The starting design was a 125-residue nanobody (VHH) modelled against a DUF2442 domain-containing protein from Eubacteriales. All structures and binding effects described here were computed, not measured.

Target sequence: MSSRSEMQPPTILRVMPLEGFRLRLELGSGSVLDLDMSNRLDTIRFCPLREPEVFQSVTTDGRRLYFGRALEITAEEAMSLAMVPPPRYVPGGEKSG

Starting design: EVQLVESGGGLVQAGGSLRLFCAASGFTLSNYNVAWLRQAPGKRREWVAYINSEGDAYYADSVRDRFTISRDNAKNTVSLQMNSLKPEDTAIYFCAALDSSYEGGSDDSDEKAHWGQGTQVTVSS

Modelled complex:
Amino acid sequence: MSSRSEMQPPTILRVMPLEGFRLRLELGSGSVLDLDMSNRLDTIRFCPLREPEVFQSVTTDGRRLYFGRALEITAEEAMSLAMVPPPRYVPGGEKSG
Amino acid sequence: EVQLVESGGGLVQAGGSLRLFCAASGFTLSNYNVAWLRQAPGKRREWVAYINSEGDAYYADSVRDRFTISRDNAKNTVSLQMNSLKPEDTAIYFCAALDSSYEGGSDDSDEKAHWGQGTQVTVSS
Repeated sequence: MSSRSEMQPPTILRVMPLEGFRLRLELGSGSVLDLDMSNRLDTIRFCPLREPEVFQSVTTDGRRLYFGRALEITAEEAMSLAMVPPPRYVPGGEKSG
Repeated sequence: EVQLVESGGGLVQAGGSLRLFCAASGFTLSNYNVAWLRQAPGKRREWVAYINSEGDAYYADSVRDRFTISRDNAKNTVSLQMNSLKPEDTAIYFCAALDSSYEGGSDDSDEKAHWGQGTQVTVSS
């Protein structure tokens, strides 16, 4: 469901790597969310995750996900990725930079 | 003017070695994560090796223990030493650099990266 009253930074209490390059995120709200990375592994940002040992090394400190020393993702980034398909098709919002 | 240029490709016999270079001009690679990717005829582009701005290196299974990625921030380059080359390593090799501070949840990292035009590696049997 969409955010209700005001923007708050999300908190990730626990992360579990699943089969098929998916991540299960347990959120501070009590919700559970699956993030599918399998169609993002050909991008420069996420290509190191193709290494299963890198992918399976994921940990969290509540505000970020860490894949060892290879890369890190903020909780906000993880939530955004989980809610939208890869952006080749995102109208009007394609360029964020 | 921002450029990323690959060099060092060529024809080599199986079992041989090549060293590829990825040189940046117009920006400083020290704050960038750099990947090497390759594309063989009729195949999708595939990841080969990755080095983050802190120097940690990661490799695809197909090249592990044969290839070594390294960075030389003083020369503003990243290199890929390729040993024990096989015919299946034949491809165009590209380097790509992404700012290590990139935090885009819109999946536009490839659009925000700097890409070279590629260098051909051909391994004959």

Numbering is sequential along each chain, and residues belong to the nanobody unless marked as the target's. CDR3 lay along the target loop containing R40, T43, I44 and R45, while CDR2 met target P48, V54, R69 and A70. CDR1 reached target I44, and framework W47 rested against target C47 and P48.

Round 1 tested L98W+D107S in CDR3, where L98 touched target I44 and R45 and D107 formed a salt bridge with target R40. The pair ranked far worse than the start. No reliable pose emerged, possibly owing to the bulky indole, the lost charge or both.

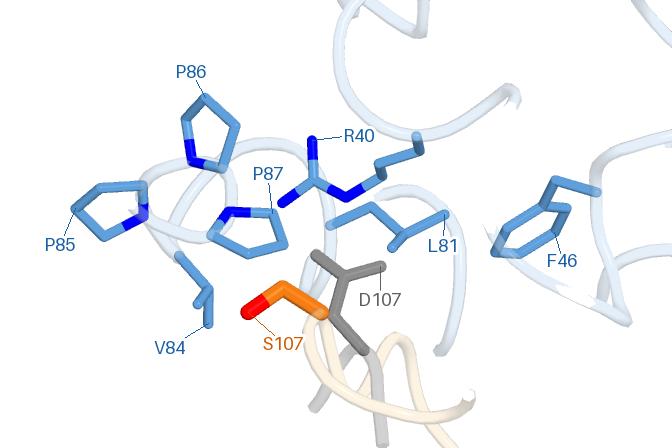
D107S near target R40, P86 and P87, with the old side chain gray, the new one orange and target residues blue. These views use one predicted model apiece and draw its polar contacts as dashes; the text follows the consensus of the predictions, so the two can differ.

Round 2 changed only the leucine against target I44 and R45, with L98I. This was predicted to weaken binding greatly. The complex could not be modelled with confidence, suggesting that side-chain shape matters here as well as hydrophobicity.

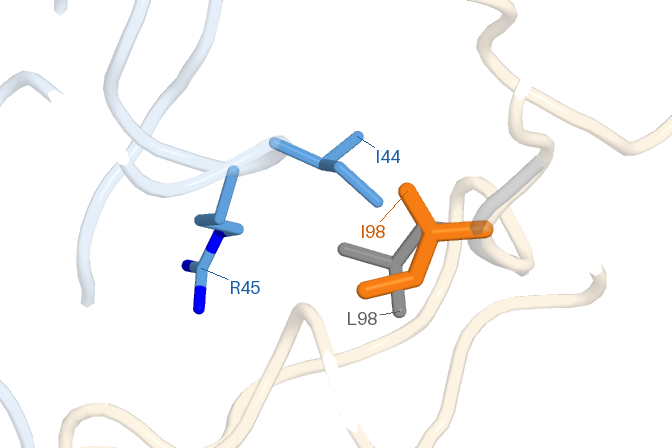
L98I beside target I44 and R45.

In round 3, D107Y+E111D replaced the aspartate beside target R40, P86 and P87 and a CDR3 glutamate with no stable contact. The predicted effect was negative. Tyrosine kept those neighbors but lost the salt bridge, a plausible cause, although neither mutation was tested alone.

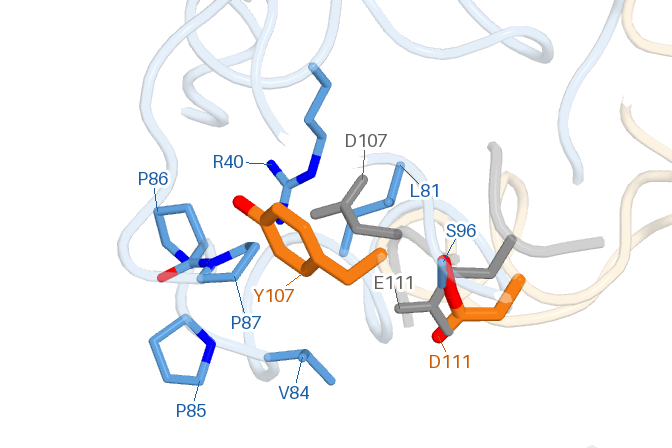
D107Y+E111D with target R40, P86 and P87.

Round 4 introduced S109M at a CDR3 serine hydrogen-bonded to the backbone of target R45. It was computed to be strongly unfavorable. The pose became uncertain, perhaps because methionine is longer and lacks the hydroxyl.

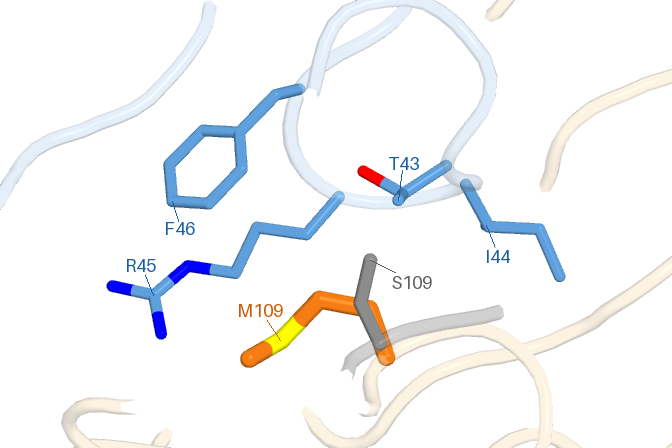
S109M near target T43, I44, R45 and F46.

Round 5 made A35V in CDR1, where alanine touched target I44. The variant ranked better and became the current lead. Valine reached target C47 as well as I44, L37 and A96 also met I44, and Y50 gained a hydrogen bond to the target A70 backbone. The added methyl groups probably improved hydrophobic packing around target I44.

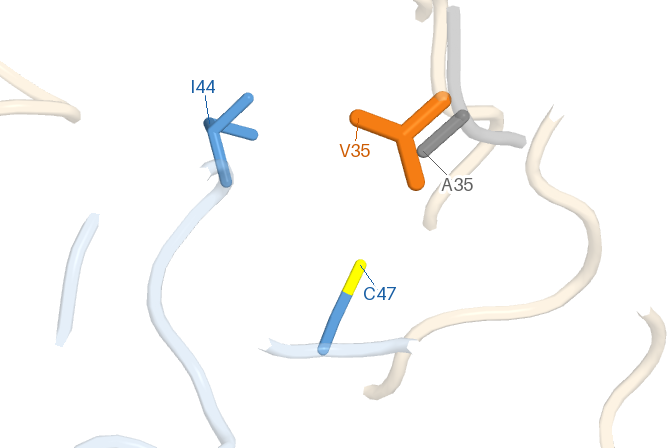
A35V beside target I44 and C47.

Round 6 combined Y50K+D56T in CDR2. Y50 had contacted target P48 and the A70 backbone, and D56 had paired with target R69. Binding was predicted to weaken sharply. No dependable pose was found; losing either the aromatic packing or the salt bridge could be responsible.

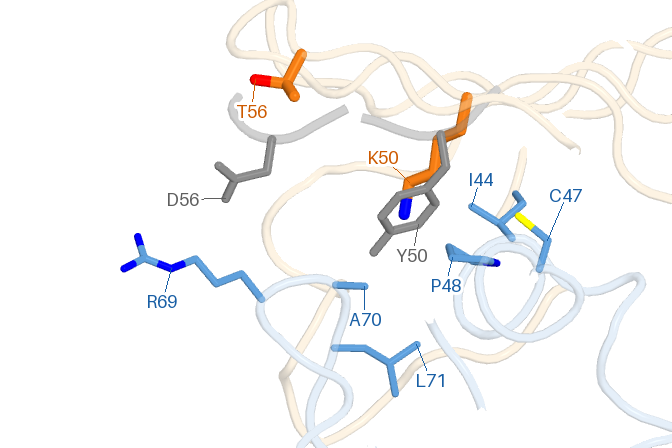
Y50K+D56T near target P48, R69 and A70.

In round 7, E103T+S109Q altered CDR3 residues that touched target E77 and R45, respectively. It ranked far below the current lead. Glutamine hydrogen-bonded to target T43 and the I44 and R45 backbone, but threonine made only glancing contact, and V35, L37 and Y58 lost interactions. The local gains may have disturbed the wider fit.

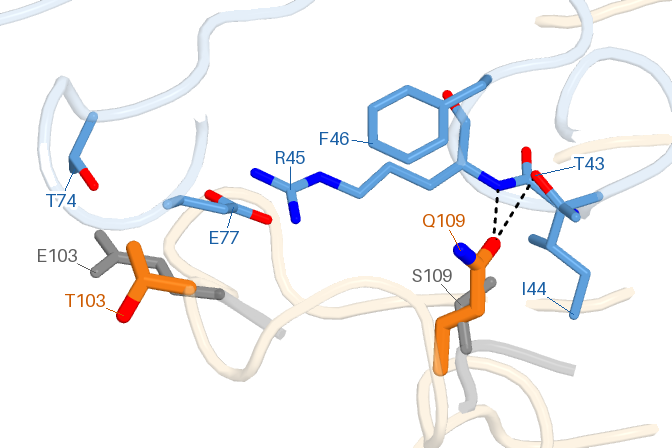
E103T+S109Q with target T43, I44, R45 and E77.

Round 8 tested Y58M+G105N. In CDR2, Y58 lay against target V54 and A70 and bonded to the A70 backbone; in CDR3, G105 grazed target E77, S80 and L81. The pair was computed to be strongly favorable and became the current lead. M58 contacted target P48, V54, A70 and L71, whereas N105 only brushed target S80. W47 gained a hydrogen bond to target E51, and N52 switched its bond from the target R69 backbone to that of A70. Flexible methionine may fit this nonpolar patch better than a rigid ring.

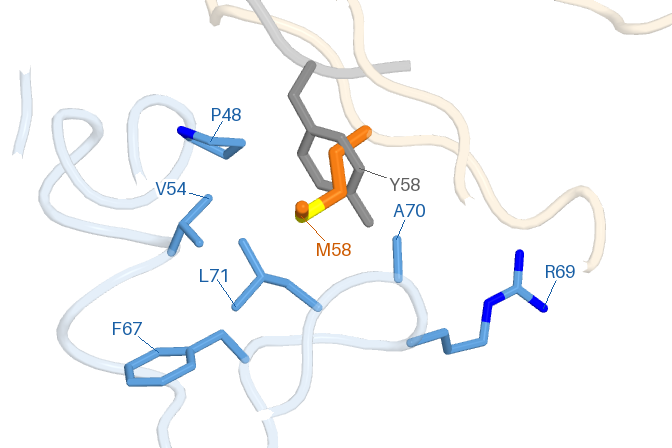
Y58M among target P48, V54, A70 and L71.

Round 9 lengthened the acid resting on target R69 and A70, through D56E. The mutation was predicted to be neutral and was not kept. Contacts were unchanged, suggesting room for either acid.

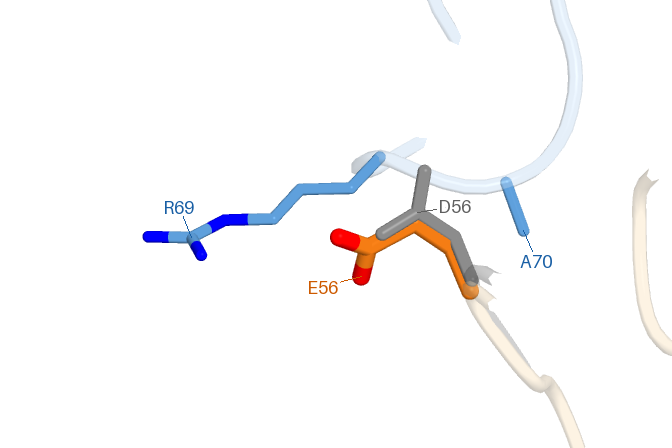
D56E beside target R69 and A70.

Round 10 reverted the asparagine skimming target S80, with N105G. The ranking was about the same, and the current lead retained N105. Glycine lightly touched target E77, S80 and L81. Because this variant still carried M58, the gain in round 8 could be traced to Y58M.

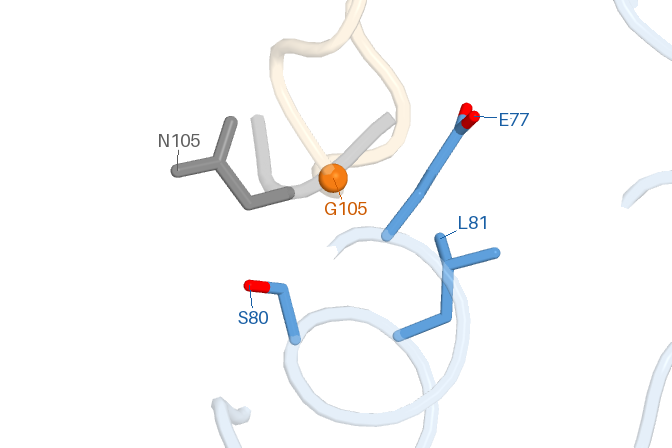
N105G near target E77, S80 and L81.

In round 11, D110S shortened a CDR3 aspartate that touched target T43 and hydrogen-bonded to the I44 backbone. The predicted effect was strongly negative. Serine held no stable contact, the pose shifted, and W47, Y102 and G104 lost interactions. The carboxylate probably anchors CDR3 by accepting a bond from the target's backbone amide.

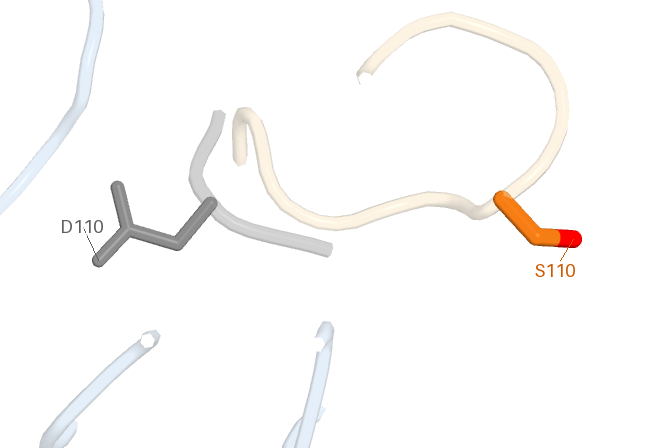
D110S, with the old binder superimposed on the new pose.

Round 12 placed A113V at a CDR3 alanine against target I44. It was predicted to be highly deleterious. The nanobody moved, valine scarcely reached I44, and L98 lost its contact with that target residue. Unlike position 35, this site appears too tight for valine.

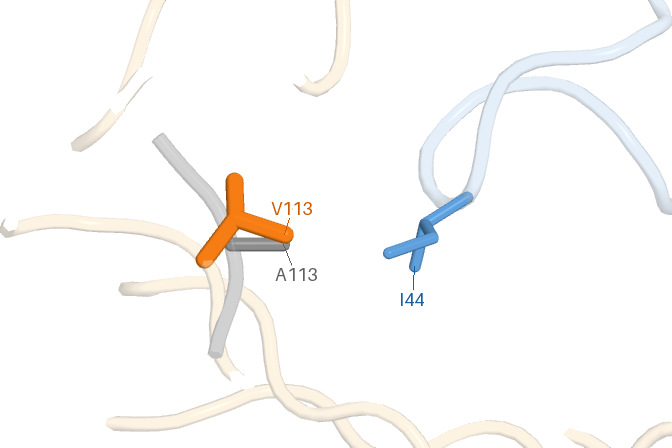
A113V beside target I44.

Round 13 applied M58R+D110T to the methionine on the target P48, V54, A70 and L71 patch and the aspartate bonded to target I44. The variant ranked far worse. It had no credible pose, which could reflect a charge placed among nonpolar residues, the missing carboxylate or both.

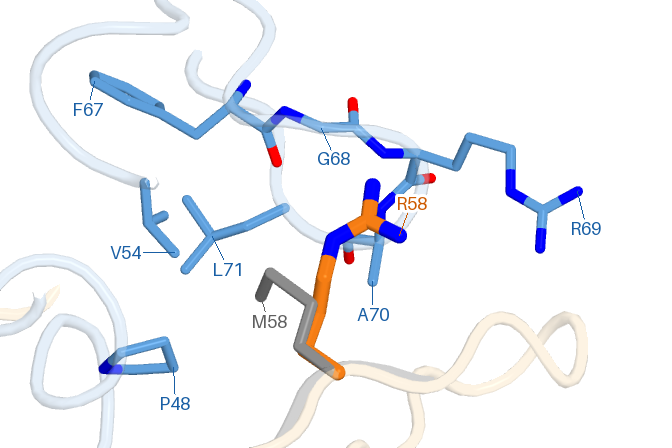
M58R laid onto the earlier pose, near target P48, V54, A70 and L71.

Round 14 restored starting residues with V35A+N105G, where valine touched target I44 and asparagine grazed target S80. This was computed to be unfavorable. Alanine still met target I44, but framework W115 no longer did, and W47 lost its bond to target E51. Since N105G alone had been neutral, the smaller side chain at position 35 was the likely cause.

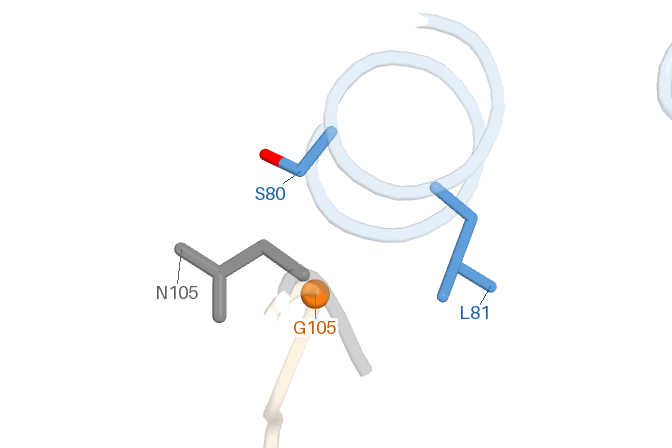
N105G near target S80 and L81.

In round 15, D110Q put a longer, neutral amide in place of the aspartate at target T43 and I44. It was predicted to weaken binding markedly. Glutamine found no lasting partner, S109 lost its bond to the target R45 backbone, and M58 left target L71. As with serine, polarity alone seemed unable to replace aspartate's reach and charge.

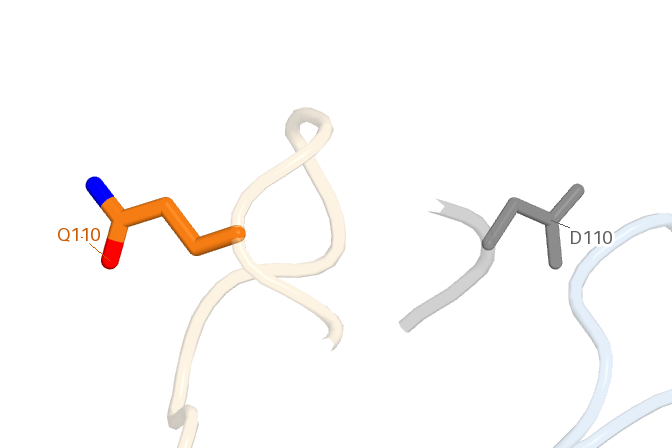
D110Q, with the old binder superimposed on the new pose.

Round 16 introduced G104I at a CDR3 glycine whose backbone hydrogen-bonded to target E77. It ranked worse than the current lead. Only a faint contact remained in place of that bond, and Y102 left target R45. A branched side chain may hinder a loop conformation that glycine permits.

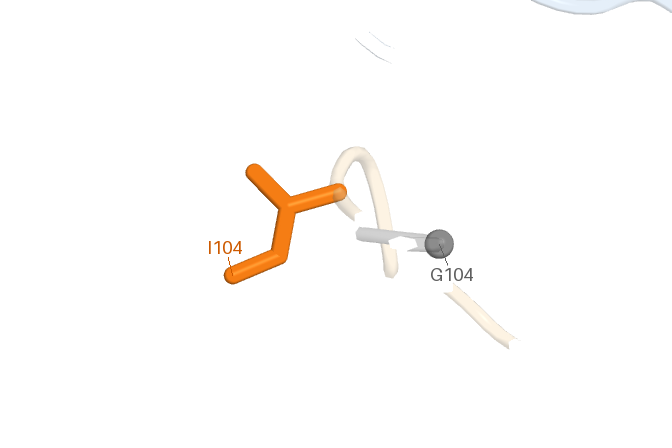
G104I, with the old binder superimposed on the new pose.

Round 17 tested M58R+G104D, changing the residue on the target's nonpolar patch and the glycine bonded to target E77. The pair was predicted to be strongly deleterious. The nanobody could not be placed reliably. Arginine may suit the patch poorly and aspartate may repel target E77, but their effects were not separated.

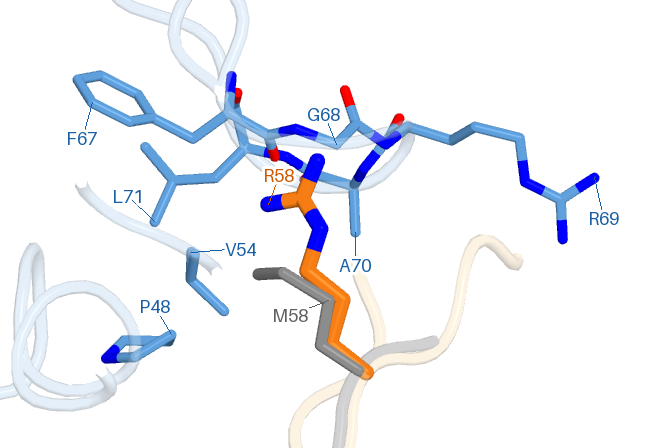
M58R laid onto the earlier pose, with target P48, V54, A70 and L71.

Round 18 made G104F at the same glycine opposite target E77. The mutation was computed to be very unfavorable. Phenylalanine reached target F46 and L81, but the backbone bond disappeared and L98 lost contact with target I44. The new packing apparently did not compensate for disturbing CDR3.

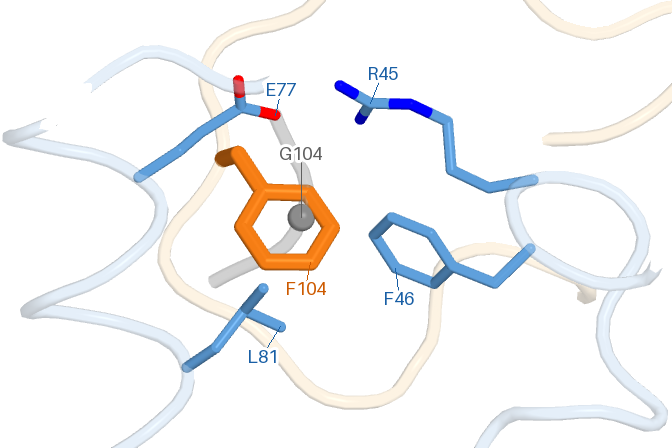
G104F among target R45, F46, E77 and L81.

The best design overall came from round 8 and carried A35V+Y58M+G105N. It ranked far better than the start, and its interface was predicted with confidence.

Final design: EVQLVESGGGLVQAGGSLRLFCAASGFTLSNYNVVWLRQAPGKRREWVAYINSEGDAMYADSVRDRFTISRDNAKNTVSLQMNSLKPEDTAIYFCAALDSSYEGNSDDSDEKAHWGQGTQVTVSS

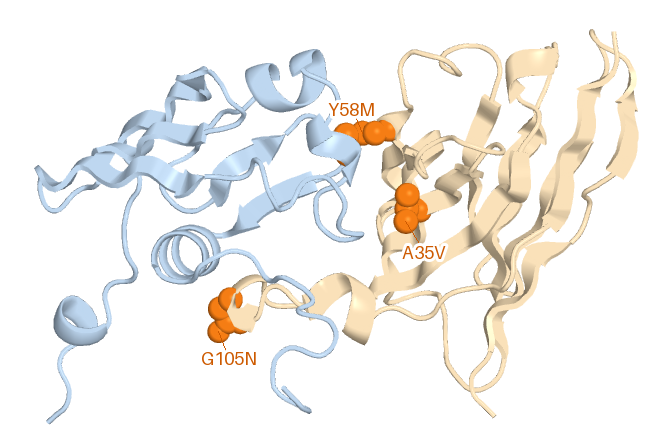
The final complex, with the target pale blue, the binder pale orange and the A35V+Y58M+G105N side chains as orange spheres.

Against this target, the predictions favor closely fitted hydrophobic side chains at two sites. Target I44 is best surrounded by valine at binder position 35, leucine at 98 and alanine at 113, while the target patch of P48, V54, A70 and L81 prefers methionine at 58, with W47 and Y50 alongside. They also favor keeping the hydrogen bonds from D110 and S109 to the target I44 and R45 backbone, the bond from the G104 backbone to target E77, and probably the D107 salt bridge with target R40. Position 56 accepts either acid, and 105 accepts glycine or asparagine. The predictions argue against enlarging residues 104, 109 or 113, reshaping L98 or replacing D110. Positive charge at 50 or 58 also looks unfavorable, though it was tested only in paired mutations.